A proline on a loop of the target lies against a cluster of antibody heavy-chain side chains, while the light chain faces a neighbouring mix of charged, polar and greasy residues. The target is a beta-mannosidase-like galactose-binding domain-containing protein from Cytophagales, possibly just one domain of it.

Target sequence: MSLPISLPPNGAFFVVFSKVPALSASKVGHSGFDNPATMKPILTLDGPWTLTFPKGWGAPASVTFPTLISWTESSQPGIRYFSGTATYQKTVNYKSVTPNQRIYLDLGSLSTVGEVWLNNKPLGIVWTPPYRFDITDAVKPGANILRIEVANTWSNRLTGDAITGEKFTKTNITKANKNLVPWDKLPLIKSGLSGPVTIQTTLQIEPHRRTD

Starting antibody Fv: VH: DVQLQESGPSLVKPSQTLSLTCSVTGDSEDIPYLSWIRKFPGNRLEYMGYVLDGDSEVYNPSLKSRISITRDTSKNQYYLDLNSVTTEDTATYYCANKLPAYWGQGTLVTVSA VL: DIVLTQSPATLSVTPGNSVSLSCRASQSVLRKLHWYQQKSHESPRLLIKYTSLLVSGIPSRFSGSGSGTDFTLSINSVETEDFGMYFCQQLRGDLFTFGGGTKLEIK

Every structure and binding effect here is a computational prediction, not a measurement. Numbering runs sequentially along each chain. Heavy and light residues belong to the antibody, and each step is compared with the working design, the best so far.

## Step 1: light Leu30Glu

Light Leu30, in CDR-L1, only grazes target Lys190. Which is predicted to bind more tightly, the Leu30Glu variant or the starting design?

Result: the variant, which becomes the working design. Glutamate forms a salt bridge with Lys190, probably making use of a charge that leucine cannot pair with.

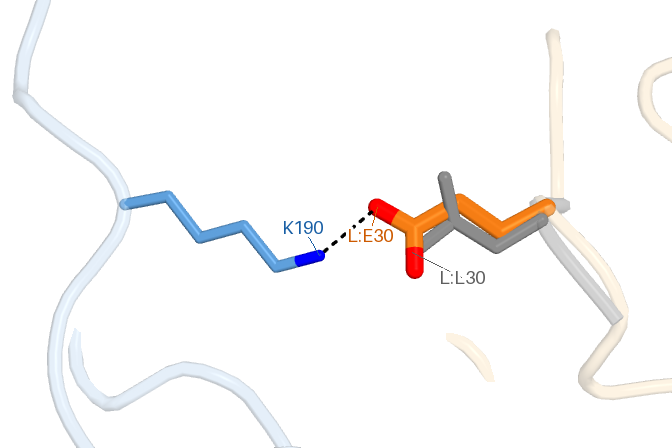
Light Leu30Glu beside target Lys190, with the old side chain gray, the new one orange and target residues blue. Each close-up shows one of several predicted models, with close polar atoms joined by dashes; a bond that most other predictions lack is treated as absent in the text.

## Step 2: light Tyr50Arg

Light Tyr50, in CDR-L2, rests against target Thr44 and Pro196. Is Tyr50Arg predicted to be a stronger binder, a weaker one, or no different?

Result: much weaker, so tyrosine stays. The model cannot place the antibody with confidence, leaving no contacts to interpret. A flexible, charged chain may be a poor substitute for a flat ring here.

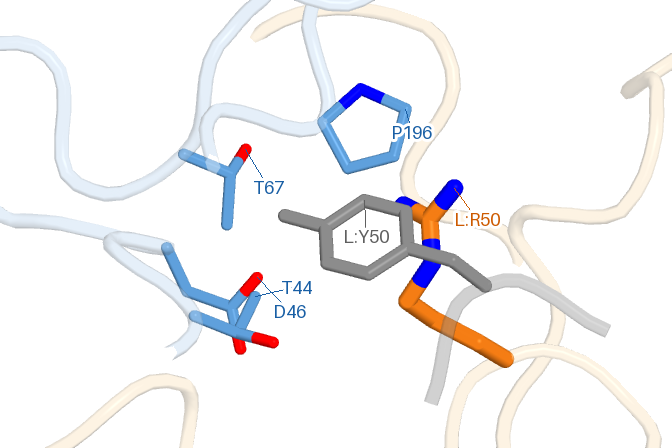
Light Tyr50Arg with target Thr44, Asp46, Thr67 and Pro196.

## Step 3: light Gly93Gln

Light Gly93, in CDR-L3, makes only glancing contact with target Ile69 and Glu73. Does Gly93Gln reduce predicted affinity?

Result: no, it raises it, and the mutation is kept. Glutamine hydrogen-bonds to Glu73, on a target helix. That new bond plausibly outweighs the packing lost between light Leu53 and target Pro41.

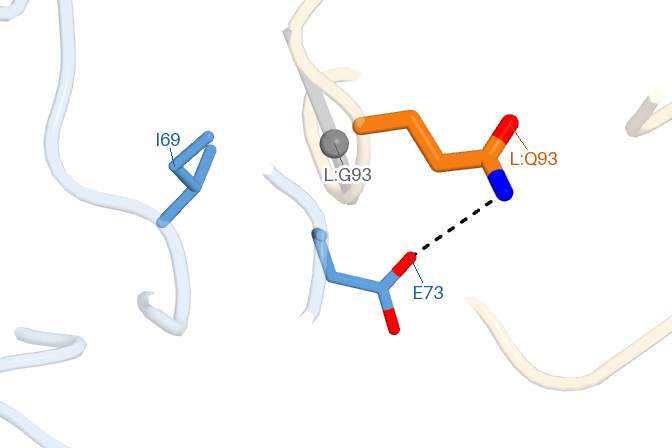
Light Gly93Gln with target Ile69 and Glu73.

## Step 4: light Tyr50Lys

In the current model, light Tyr50 hydrogen-bonds to target Thr67 and leans on Pro196. Which should bind more tightly in the prediction, Tyr50Lys or the working design?

Result: the working design, by a wide margin. Lysine gains a salt bridge to target Asp46 but gives up tyrosine's contacts, and light Lys32 loses its backbone hydrogen bond and packing with target Ser194. The charge pair apparently cannot replace what the ring provides.

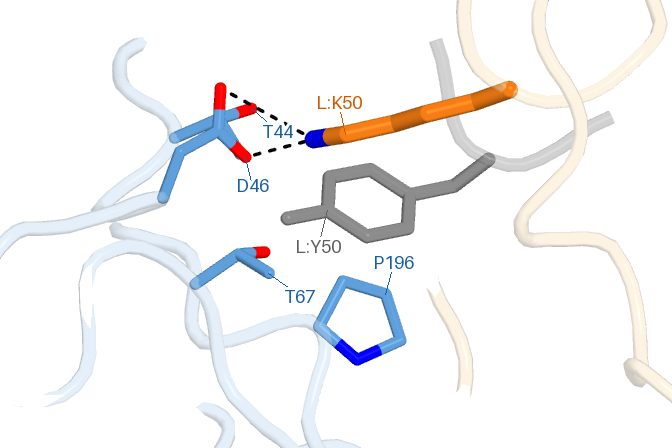
Light Tyr50Lys with target Thr44, Asp46, Thr67 and Pro196.

## Step 5: heavy Tyr33Phe

Heavy Tyr33, in CDR-H1, lies against target Pro48 and Pro66. Does the prediction class Tyr33Phe as stronger, weaker or unchanged?

Result: unchanged, and tyrosine remains. Phenylalanine holds on to Pro66 but not Pro48, suggesting that the hydroxyl adds little.

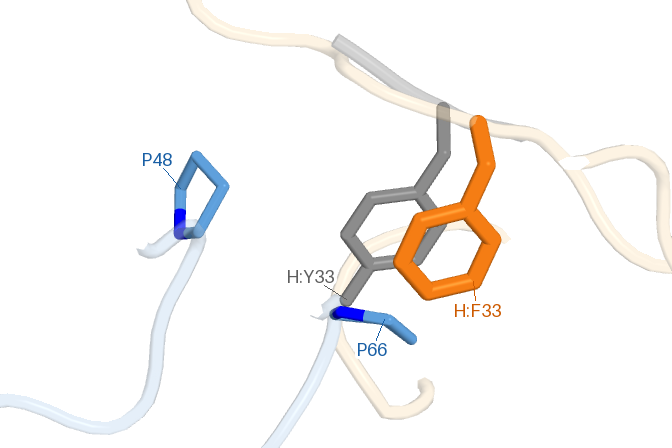
Heavy Tyr33Phe with target Pro48 and Pro66.

## Step 6: heavy Leu52Ile

Heavy Leu52, in CDR-H2, also presses on target Pro66. Does Leu52Ile lower the computed affinity?

Result: no, it stays about level, so leucine is retained. Isoleucine touches target Thr64 as well as Pro66, but the differently branched shape seems to serve no better.

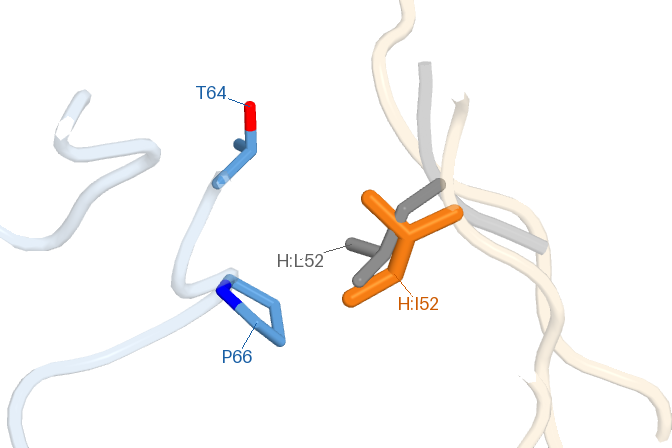
Heavy Leu52Ile with target Thr64 and Pro66.

## Step 7: heavy Leu52Met

Leu52Met puts an unbranched side chain at the same contact with target Pro66. Which is modelled as the tighter binder, this variant or the working design?

Result: neither, and the working design stands. Methionine merely brushes target Val63, Thr64, Pro66 and Gln76. Elsewhere, light Asp94 gains packing on target Ile69 while light Arg92 loses it on Glu73. A snug fit at heavy position 52 appears unnecessary.

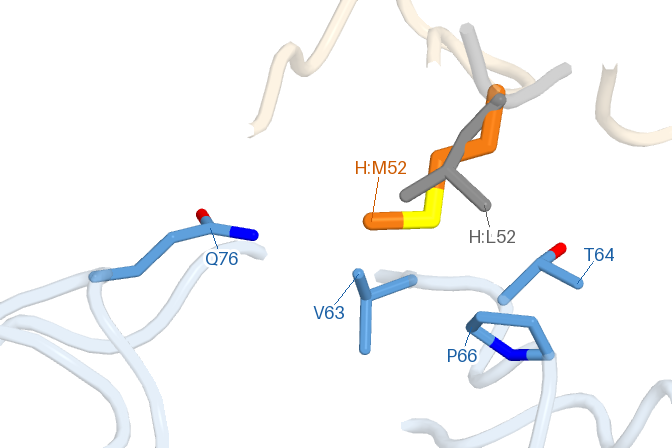
Heavy Leu52Met with target Val63, Thr64, Pro66 and Gln76.

## Step 8: heavy Leu99Arg

Heavy Leu99, in CDR-H3, sits against target Asp46 and Thr67. Where does the prediction put Leu99Arg: stronger, weaker or unchanged?

Result: unchanged, and it is not adopted. Arginine forms no salt bridge with Asp46 and only skims target Gly47 and Pro48. Leucine's packing may contribute little.

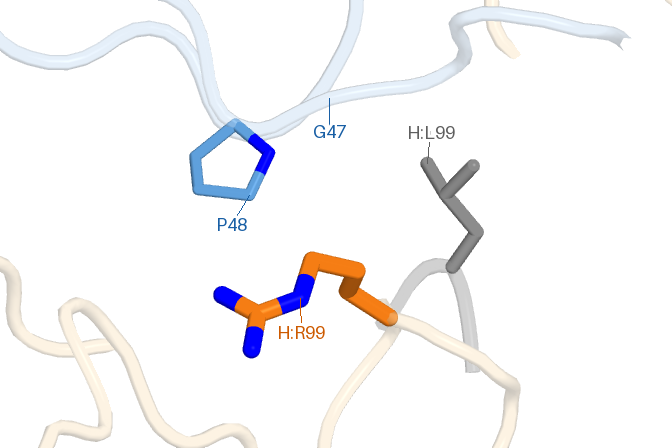
Heavy Leu99Arg with target Gly47 and Pro48, the old binder laid onto the new pose.

## Step 9: heavy Pro32Phe

Heavy Pro32, in CDR-H1, contacts target Pro48 and Thr64. Does Pro32Phe cost any predicted affinity?

Result: no, it is about the same, and proline stays. Phenylalanine meets Pro48 but loses Thr64, so its extra bulk seems to find no useful surface.

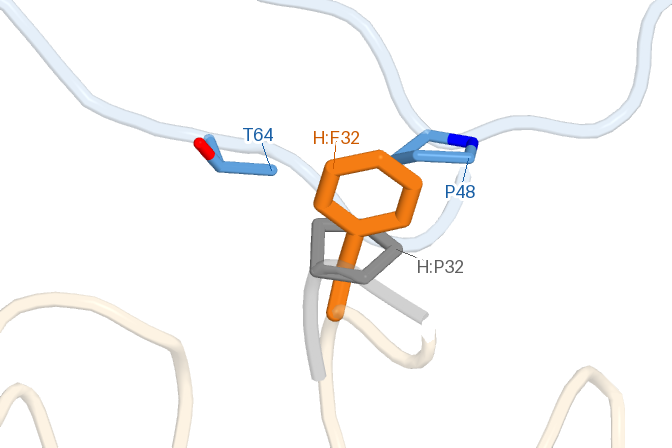
Heavy Pro32Phe with target Pro48 and Thr64.

## Step 10: light Tyr50Ile

Tyr50Ile swaps the light-chain ring that contacts target Thr67 and Pro196 for a branched hydrocarbon. Which is expected to bind more tightly, the variant or the working design?

Result: the working design. Isoleucine keeps the Pro196 packing but cannot hydrogen-bond to Thr67. The loss is smaller than with arginine or lysine, suggesting that a nonpolar surface does part of tyrosine's job, and its ring shape or hydroxyl the rest.

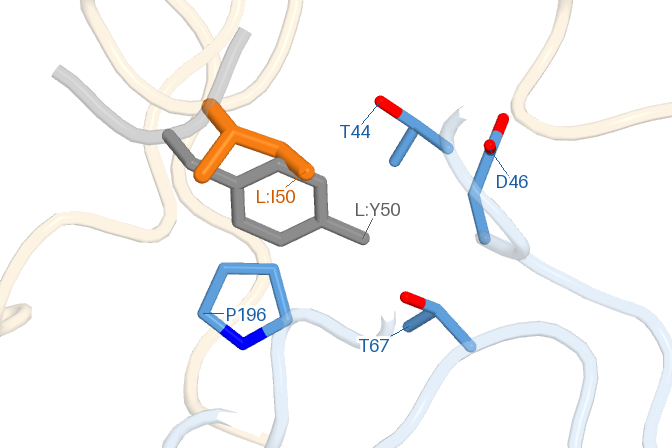
Light Tyr50Ile with target Thr44, Asp46, Thr67 and Pro196.

## Step 11: light Gln93Asn

Light Gln93 hydrogen-bonds to target Glu73, and Gln93Asn shortens it by one carbon. Is predicted binding stronger, weaker or unchanged?

Result: unchanged, so glutamine remains. Asparagine rests on Glu73 without the hydrogen bond, and heavy Leu52 slips off target Pro66. This tempers the explanation in step 3: having a side chain that reaches Glu73 may matter more than the bond itself.

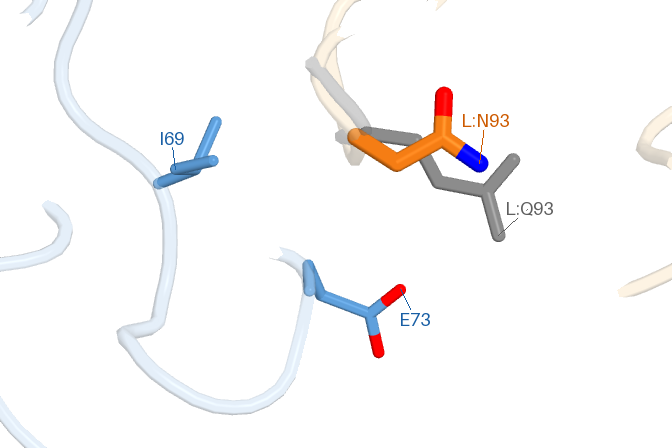
Light Gln93Asn with target Ile69 and Glu73.

## Step 12: light Asp94His

Light Asp94, in CDR-L3, touches target Ser74 and Ser75, hydrogen-bonding to the latter's side chain and backbone. Does Asp94His reduce modelled affinity?

Result: no, it raises it, and histidine joins the working design. It leaves the serines to lie against target Phe65, Pro66 and Ile69 and hydrogen-bond to the Thr67 backbone, while light Tyr50 loses its own bond to Thr67. A polar ring probably suits this patch because it can both cover greasy side chains and pair with the backbone.

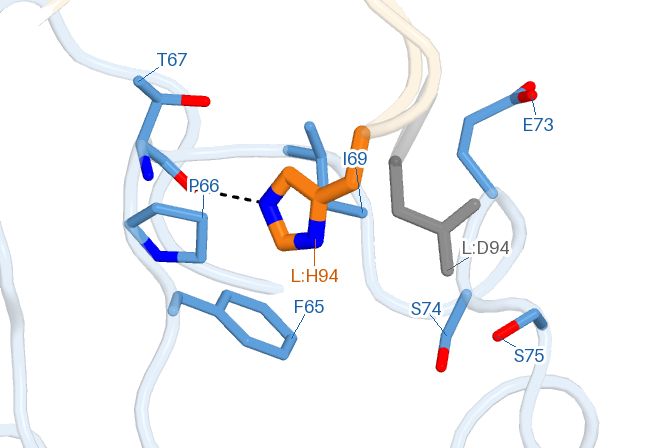
Light Asp94His with target Phe65, Pro66, Thr67, Ile69, Glu73, Ser74 and Ser75.

## Step 13: heavy Leu99Ile

Heavy Leu99 now packs only on target Asp46. Which has the tighter predicted binding, Leu99Ile or the working design?

Result: they look equivalent, and leucine stays. Isoleucine adds contact with target Thr67 to no evident benefit, which, like step 8, suggests a tolerant position.

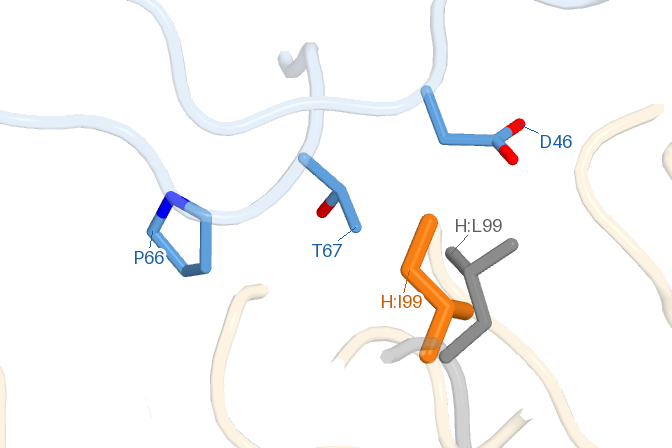
Heavy Leu99Ile with target Asp46, Pro66 and Thr67.

## Step 14: light Leu53Met and light Arg92Ala

Light Leu53, in CDR-L2, grazes target Pro41, Thr44, Pro196 and Thr198. Light Arg92, in CDR-L3, packs against target Glu73 and forms a salt bridge with it. Are Leu53Met and Arg92Ala together predicted to strengthen binding, weaken it or change nothing?

Result: they strengthen it, and both are kept. Methionine remains loosely engaged, and alanine only brushes target Ile69 and Glu73. New hydrogen bonds appear nearby, from light Gln27 to Glu73 and from light Glu30 and Lys32 to target Ser194, although light Tyr50 loses packing on Thr44. The gain may come from CDR-L1 settling against the target, but neither mutation can be credited alone.

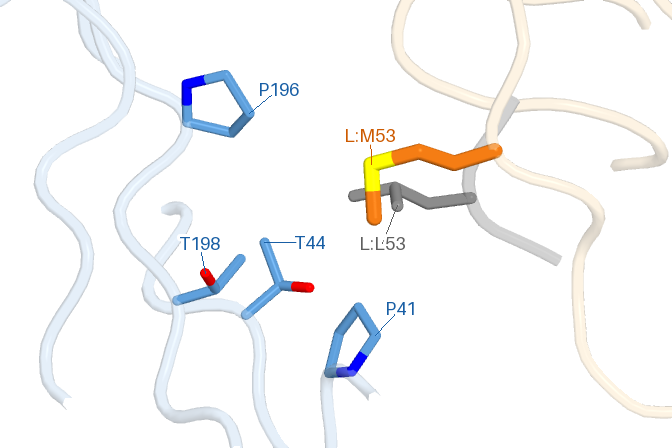
Light Leu53Met with target Pro41, Thr44, Pro196 and Thr198.

## The final design

The best design carries light Leu30Glu, Leu53Met, Arg92Ala, Gly93Gln and Asp94His. It is predicted to bind far better than the start, with a confidently modelled interface.

Final sequence: VH: DVQLQESGPSLVKPSQTLSLTCSVTGDSEDIPYLSWIRKFPGNRLEYMGYVLDGDSEVYNPSLKSRISITRDTSKNQYYLDLNSVTTEDTATYYCANKLPAYWGQGTLVTVSA VL: DIVLTQSPATLSVTPGNSVSLSCRASQSVERKLHWYQQKSHESPRLLIKYTSMLVSGIPSRFSGSGSGTDFTLSINSVETEDFGMYFCQQLAQHLFTFGGGTKLEIK

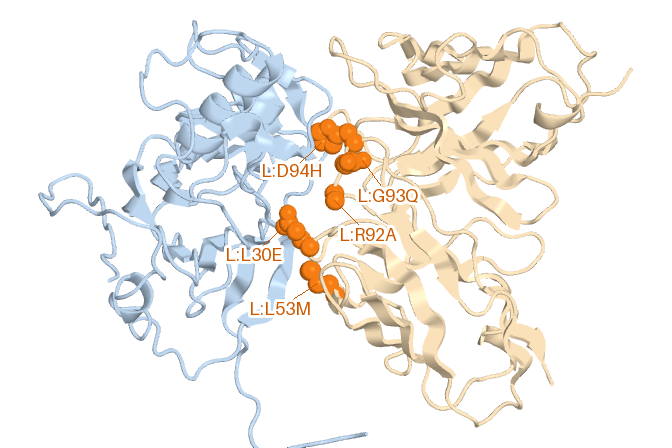
The whole final complex, with the target pale blue, the binder pale orange and side chains that differ from the start as orange spheres.

## What this target wants

The predictions favor a light chain with an acid at position 30 facing target Lys190, an amide at 93 against Glu73, and histidine at 94 covering Phe65, Pro66 and Ile69. Light Lys32, never varied, hydrogen-bonds to the target backbone at Leu68 and Ser194. Light Met53 and Ala92 are favored as a pair, so a salt bridge to Glu73 looks dispensable.

They also favor keeping light Tyr50, which ends up against target Pro196 and hydrogen-bonded to Asp46. Avoid isoleucine there and especially lysine or arginine, however inviting that aspartate looks.

Heavy Tyr33, Tyr50 and Leu52 surround target Pro66, where aromatic or aliphatic side chains appear adequate. The mutations tried at heavy 32, 33, 52 and 99 leave predicted binding about level, so the light chain looks the better place to seek gains.